Client: What surface does my nanobody cover on this ABM domain-containing protein from Actinomycetes?

Target: MDRPCTLTSWRVLPGQVDAFLDTARQLAEVLRQLPGAPGNLTLIQSVEDPAVFHSIGWFHSEGELEAMRRDTAARQLLEHLVTLSAECRPSAHRVIYPDR

Starting nanobody: QVQLQESGGGLVQAGGSLRLSCAASGRIEDFDVMGWYRQAPGKERELVATISRSGTANYADSVRGRFTIARDNAKNTVYLQMNSLNPEDTAVYYCNALYITEDLTEVTSYWGQGTQVTVSS

A model of the two together, with the target as the first chain:
Amino acid sequence: MDRPCTLTSWRVLPGQVDAFLDTARQLAEVLRQLPGAPGNLTLIQSVEDPAVFHSIGWFHSEGELEAMRRDTAARQLLEHLVTLSAECRPSAHRVIYPDR
Amino acid sequence: QVQLQESGGGLVQAGGSLRLSCAASGRIEDFDVMGWYRQAPGKERELVATISRSGTANYADSVRGRFTIARDNAKNTVYLQMNSLNPEDTAVYYCNALYITEDLTEVTSYWGQGTQVTVSS
């Protein structure tokens, strides 16, 4: 099953990392509660630049990704992450070689 | 295509008030989030306040209780009421509007040119 995922790169504004992490935690909880799919949010931080983060959203199907895109709470949390960041570069992907 | 124009900046004594306005061009639908950011000389830009499409406001801790953001959806105009100003509020204030596509594949940010706020002691 080809699973969609999202990859977003972030540069967080100075002094906003704690708020960013708290907001990301809330988004992860919303994704876990979406109907039909436990979305998973992986968030990694650059060791070289602690303001730089990458998030990977994992979904079971295109329908579940679309459900996330339409969820009001998820969208508001994503908007807040964007406001806390100097840069945000989203992209959508398909899993080619899954590592379980 | 979207243009944002700030106004209302200027020189004010500490303890005073200013109201900033940000007008968007008349060809704009709703934005997902509008906000104000500021940048003092030699510092990085920082978030001041945001307001969502639904009217939910968020504030930086340094301005909470002193500043109020409000949105006039009919005019696509956002205001920042700044009370109890102190010299640390001195900065160029930038209006920002965010549009995020429904499929979340594009984030577009529009910025104004900035308006100077100077607070003298």

Consultant: Mainly a helical stretch and the strand following it. Structures and binding effects alike are computed from modelled interfaces, not measured. Numbering is sequential along each chain, without an antibody scheme. Each candidate is compared with the reference, the best design so far.

Client: Does Ser54Asp/Leu104Gln retain less affinity than the starting design?

Consultant: No, it is predicted to hold more and becomes the reference. In CDR2, Asp54 hydrogen-bonds to the target's Gln76, which serine only grazed. In CDR3, Gln104 trades leucine's contact with target Met68 for Leu78, keeping Arg69. The binder's Ile100 loses its backbone bond to target Arg75. Neither mutation can be credited alone.

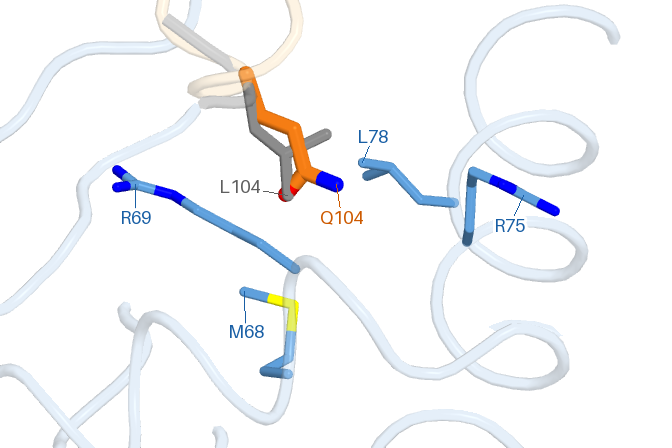
Leu104Gln near target Met68, Arg69, Arg75 and Leu78, with the old side chain gray, the new orange and the target blue. Only one of the repeated predictions is pictured each time, with dashes for its possible hydrogen bonds; the discussion ignores those that don't recur across predictions.

Client: Would you keep Glu106Ser or drop it?

Consultant: Drop it; predicted binding suffers badly, with no reliable pose. This CDR3 glutamate only brushes the target's Pro90, so its contacts don't explain the loss.

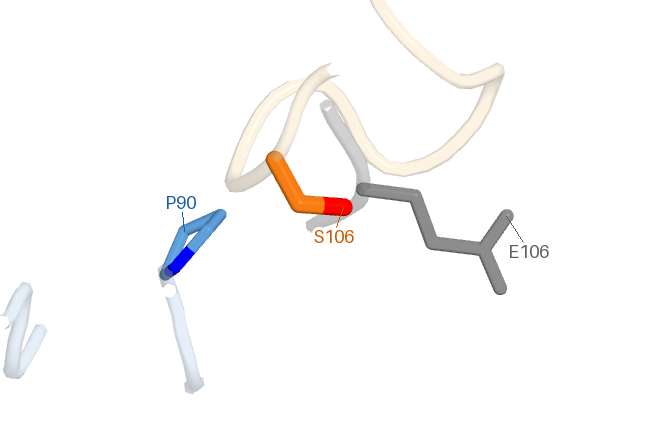
Glu106Ser laid onto the earlier pose, beside target Pro90.

Client: Tell me whether Thr50Ser/Thr105Leu improves affinity.

Consultant: No, predicted affinity plunges, and the docking is uncertain. Serine removes a methyl from CDR2's Thr50, which rests on target Thr83. Leucine enlarges CDR3's Thr105, which hardly reaches target Pro90. Either could be responsible.

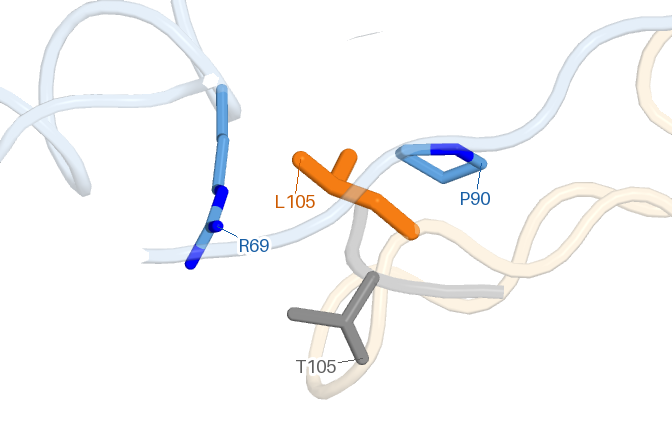
Thr105Leu near target Arg69 and Pro90.

Client: Would you expect Ser109Phe to destabilise the complex?

Consultant: No, the complex is likely stabilised, so Phe109 enters the reference. The CDR3 serine has no lasting contact, whereas the ring lies across target Val82, Ser85, Ala86, Glu87 and Cys88. The binder's Leu98 also gains target Thr83, and its Val107 gains Cys88. Covering unused surface plausibly explains the improvement.

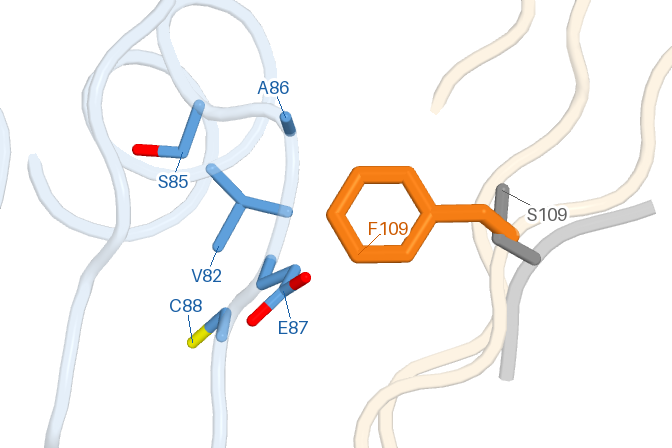
Ser109Phe with target Val82, Ser85, Ala86, Glu87 and Cys88.

Client: How does Leu98Ile change affinity?

Consultant: The models have it rising, and Ile98 is carried forward. Both isomers pack against target Val82 and Thr83 from CDR3. Branching nearer the backbone may fit better, but the contacts don't distinguish them.

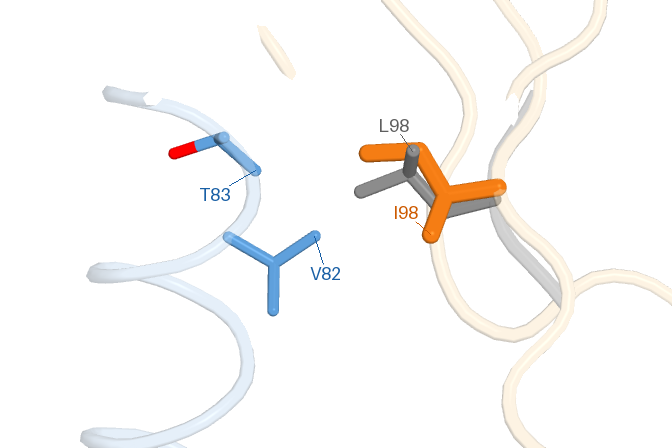
Leu98Ile against target Val82 and Thr83.

Client: Does Asp103Trp/Val107Leu retain less affinity than the reference?

Consultant: Yes, far less by prediction, with no convincing placement. In the reference, CDR3's Asp103 bonds through its backbone to target Arg69, and Val107 sits on Cys88 and Pro90. Both replacements add bulk, which might disrupt the loop's fit.

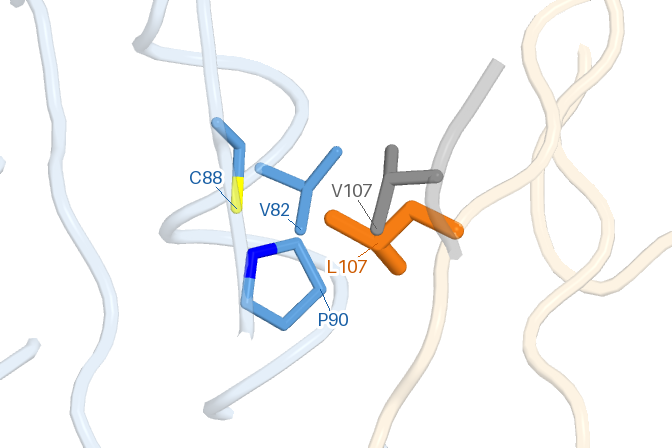
Val107Leu near target Val82, Cys88 and Pro90.

Client: Is Asp32Tyr one to keep or drop?

Consultant: Drop it; modelled binding suffers. CDR1's Asp32 forms a salt bridge with target Arg75 but lies near the similarly charged Glu79. Tyrosine hydrogen-bonds to Arg75 and leans on Glu79, while the binder's Asp54 loses its bond to Gln76. Those lost interactions may outweigh the relief from repulsion.

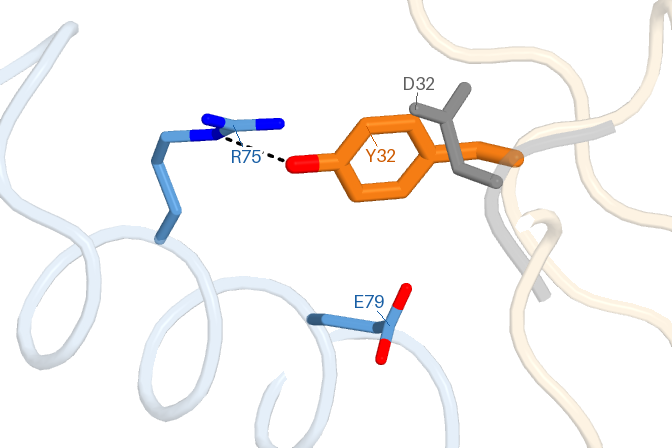
Asp32Tyr with target Arg75 and Glu79.

Client: Does Ile100Leu improve affinity?

Consultant: No, computed affinity drops. This CDR3 isoleucine lightly touches target Glu79 and Val82, while leucine packs against Leu78 instead. That hydrophobic pairing looks reasonable, so the contacts leave the decline unexplained.

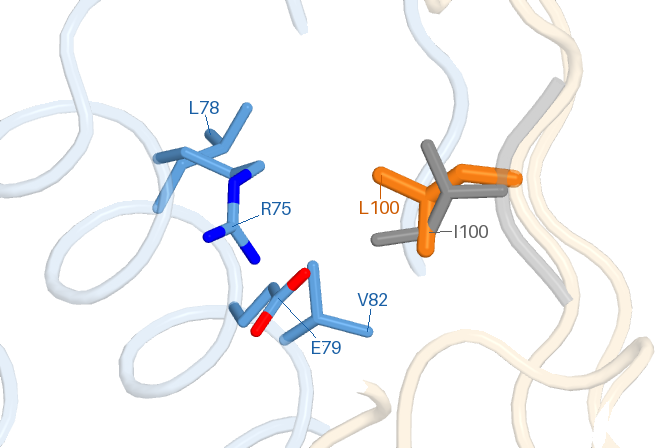
Ile100Leu among target Arg75, Leu78, Glu79 and Val82.

Client: Should I expect Asp103Trp/Gln104Arg to destabilise the complex?

Consultant: Yes, it is likely destabilised severely. Neither new residue holds a contact, so the backbone bond to target Arg69 and the packing on Arg69 and Leu78 disappear. The binder's Phe109 also loses Ala86. Arginine might be repelled by Arg69, though tryptophan could equally be the cause.

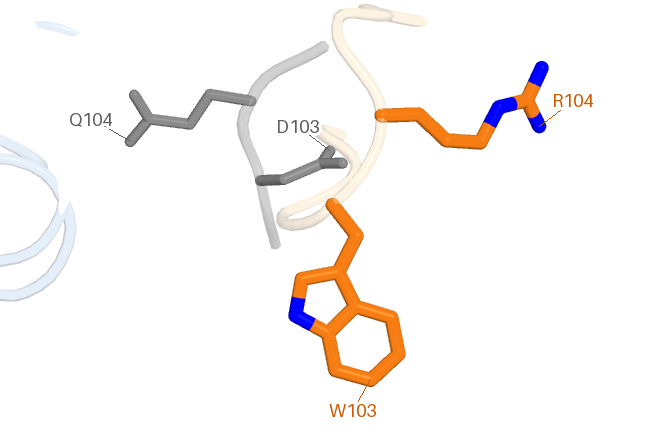
Gln104Arg and Asp103Trp, with the old binder laid onto the new pose and no target residue close enough to draw.

Client: What does Phe109Tyr do to affinity?

Consultant: It probably leaves it about unchanged, and Phe109 stays. Tyrosine covers much the same patch and adds hydrogen bonds to the target backbone at Val82 and Ser85. The cost of removing water from its hydroxyl may cancel that benefit.

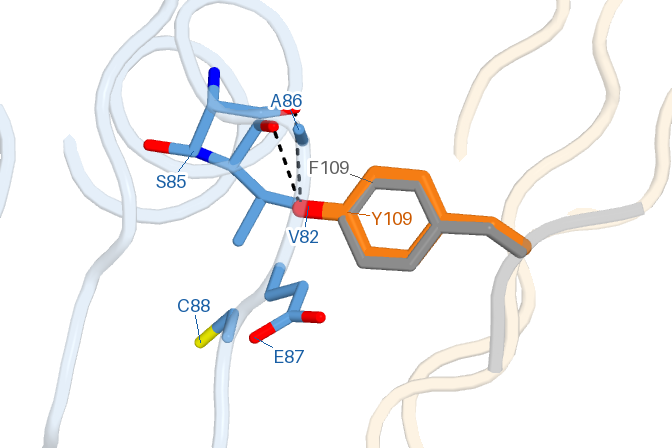
Phe109Tyr with target Val82, Ser85, Ala86, Glu87 and Cys88.

Client: Does Ile98Leu/Asp103Pro retain less affinity than the reference?

Consultant: Yes, much less in the prediction, and no trustworthy pose emerges. Leucine undoes the earlier gain against target Val82 and Thr83, but previous designs dock with it. That casts suspicion on proline, which restricts the backbone where Asp103 bonds to target Arg69.

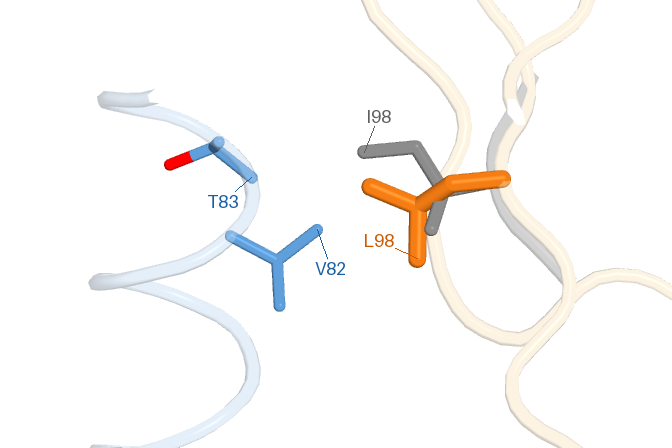
Ile98Leu near target Val82 and Thr83.

Client: Would you keep or drop Asp32Asn/Thr56Ile?

Consultant: Keep it as the reference; predicted binding improves. Asn32 gives up the salt bridge to target Arg75 but hydrogen-bonds to Glu79, without aspartate's repulsion. CDR2's Ile56 packs on target Gln76, which threonine scarcely reached. The binder's Asp54 now pairs with Arg75, and framework Leu47 meets Thr83, although Phe109 loses Ala86. The mutations' separate contributions are unknown.

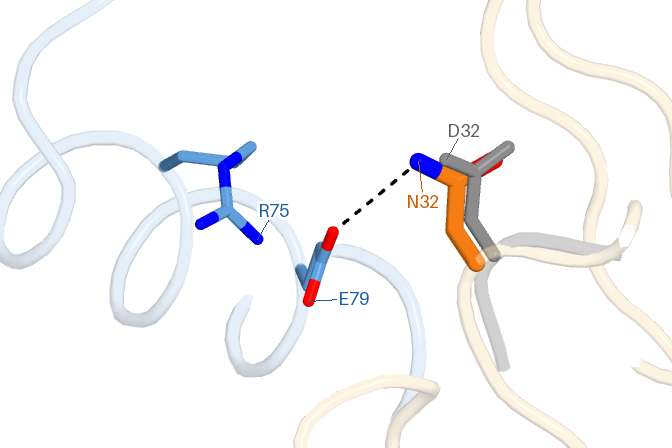
Asp32Asn with target Arg75 and Glu79.

Client: Can you say whether Thr50Glu/Gln104Tyr improves affinity?

Consultant: No, affinity is expected to drop. Glu50 keeps threonine's contact with target Thr83 and hydrogen-bonds to it and His80. Tyr104, however, only skims target Arg69, Leu78, Pro90 and Ser91, losing glutamine's closer packing. That loss, or burying glutamate's charge, could outweigh the new bonds.

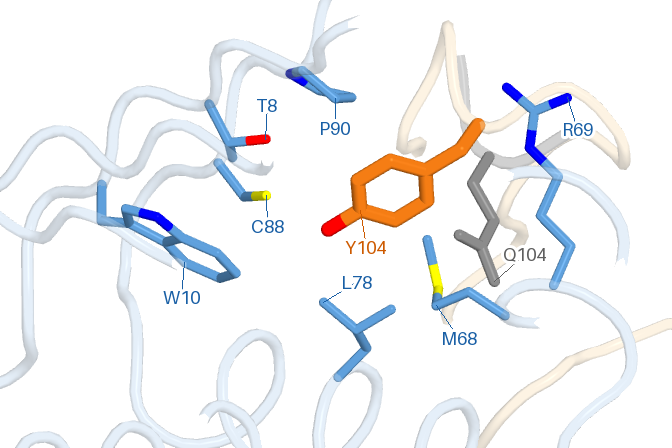
Gln104Tyr among target Thr8, Trp10, Met68, Arg69, Leu78, Cys88 and Pro90.

Client: Would Asp103Gln/Phe109Val destabilise the complex?

Consultant: Yes, it is likely destabilised. Gln103 preserves the backbone bond to target Arg69, but Val109 loses the ring's hold on Val82, Glu87 and Cys88. Valine seems too short, although removing a negative charge near Arg69 may also matter.

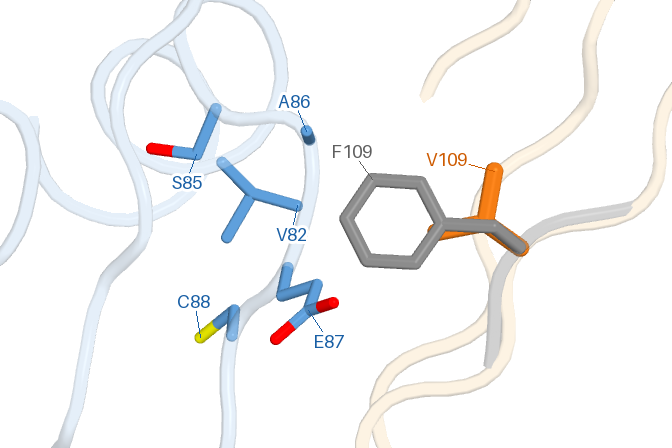
Phe109Val with target Val82, Ser85, Ala86, Glu87 and Cys88.

Client: How does Ile98Thr/Asp103Glu change affinity?

Consultant: It probably lowers it. Glu103 retains both the charge and the backbone bond to target Arg69. The smaller, polar Thr98 loses target Thr83 and only grazes Val82, while the binder's Phe109 slips off Cys88. Weaker hydrophobic packing is a plausible cause.

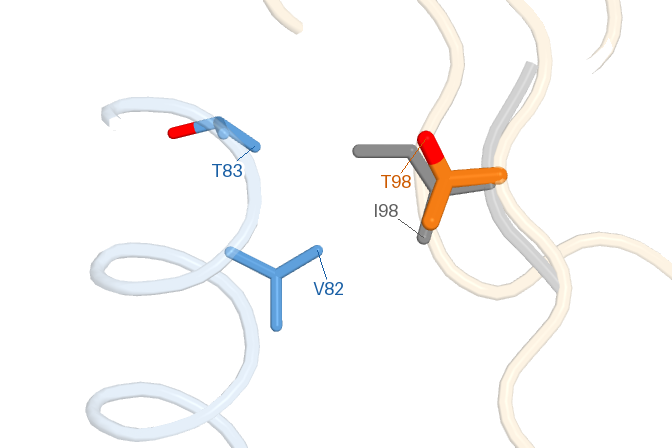
Ile98Thr beside target Val82 and Thr83.

Client: Does Asn32Thr/Ile98Tyr retain less affinity than the reference?

Consultant: Yes, it is predicted to retain far less. Thr32 touches target Glu79 without asparagine's hydrogen bond. Tyr98 still meets Val82 and Thr83 and bonds to Glu79's backbone. Yet the binder's Val33 loses Thr83, and both Asp54 and Ile56 lose their interactions with Gln76. The larger ring may push the neighbouring loops away.

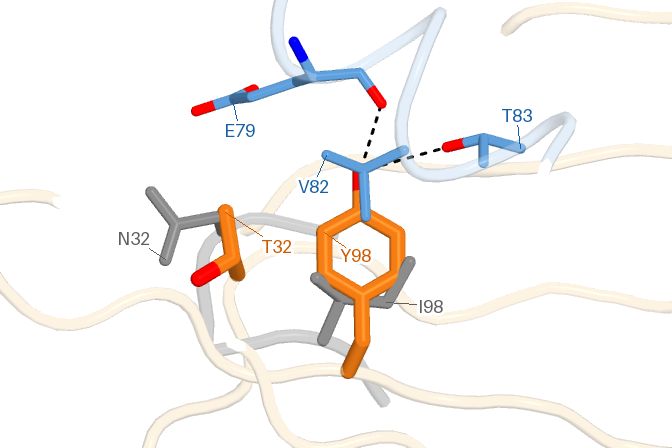
Ile98Tyr and Asn32Thr with target Glu79, Val82 and Thr83.

Client: Which design comes out best overall?

Consultant: The one carrying Asp32Asn/Ser54Asp/Thr56Ile/Leu98Ile/Leu104Gln/Ser109Phe. Its predicted binding is far better than the starting design's, and its interface is modelled confidently.

Final nanobody: QVQLQESGGGLVQAGGSLRLSCAASGRIEDFNVMGWYRQAPGKERELVATISRDGIANYADSVRGRFTIARDNAKNTVYLQMNSLNPEDTAVYYCNAIYITEDQTEVTFYWGQGTQVTVSS

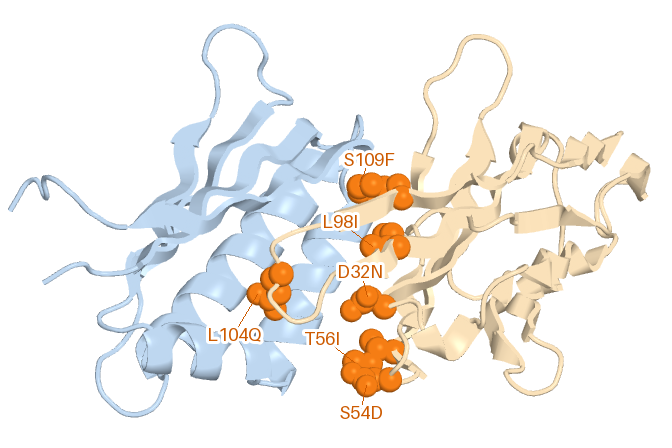
The final complex, with the target pale blue, the binder pale orange and the changed side chains as orange spheres.

Client: So what does this target want from a binder?

Consultant: The predictions favor hydrophobic cover around the target's Val82, Thr83 and Cys88: isoleucine at binder position 98 and an aromatic ring at 109, each supported by a single mutation. The binder's Val33, Tyr37, Leu47 and Thr50 also meet Thr83, and Val107 covers Cys88 and Pro90.

Along the target's Arg75, Gln76 and Glu79, they favor neutral, hydrogen-bonding Asn32, acidic Asp54 and nonpolar Ile56, with Asp103 and Gln104 at Arg69. That evidence comes from paired mutations, so it is less specific.

They argue against tyrosine at binder position 32, leucine at 100 and serine at 106. More tentatively, avoid polar or bulky residues at 98, tryptophan or proline at 103, arginine or tyrosine at 104, and short side chains at 109. Extra hydrogen bonds alone do not assure better predicted binding.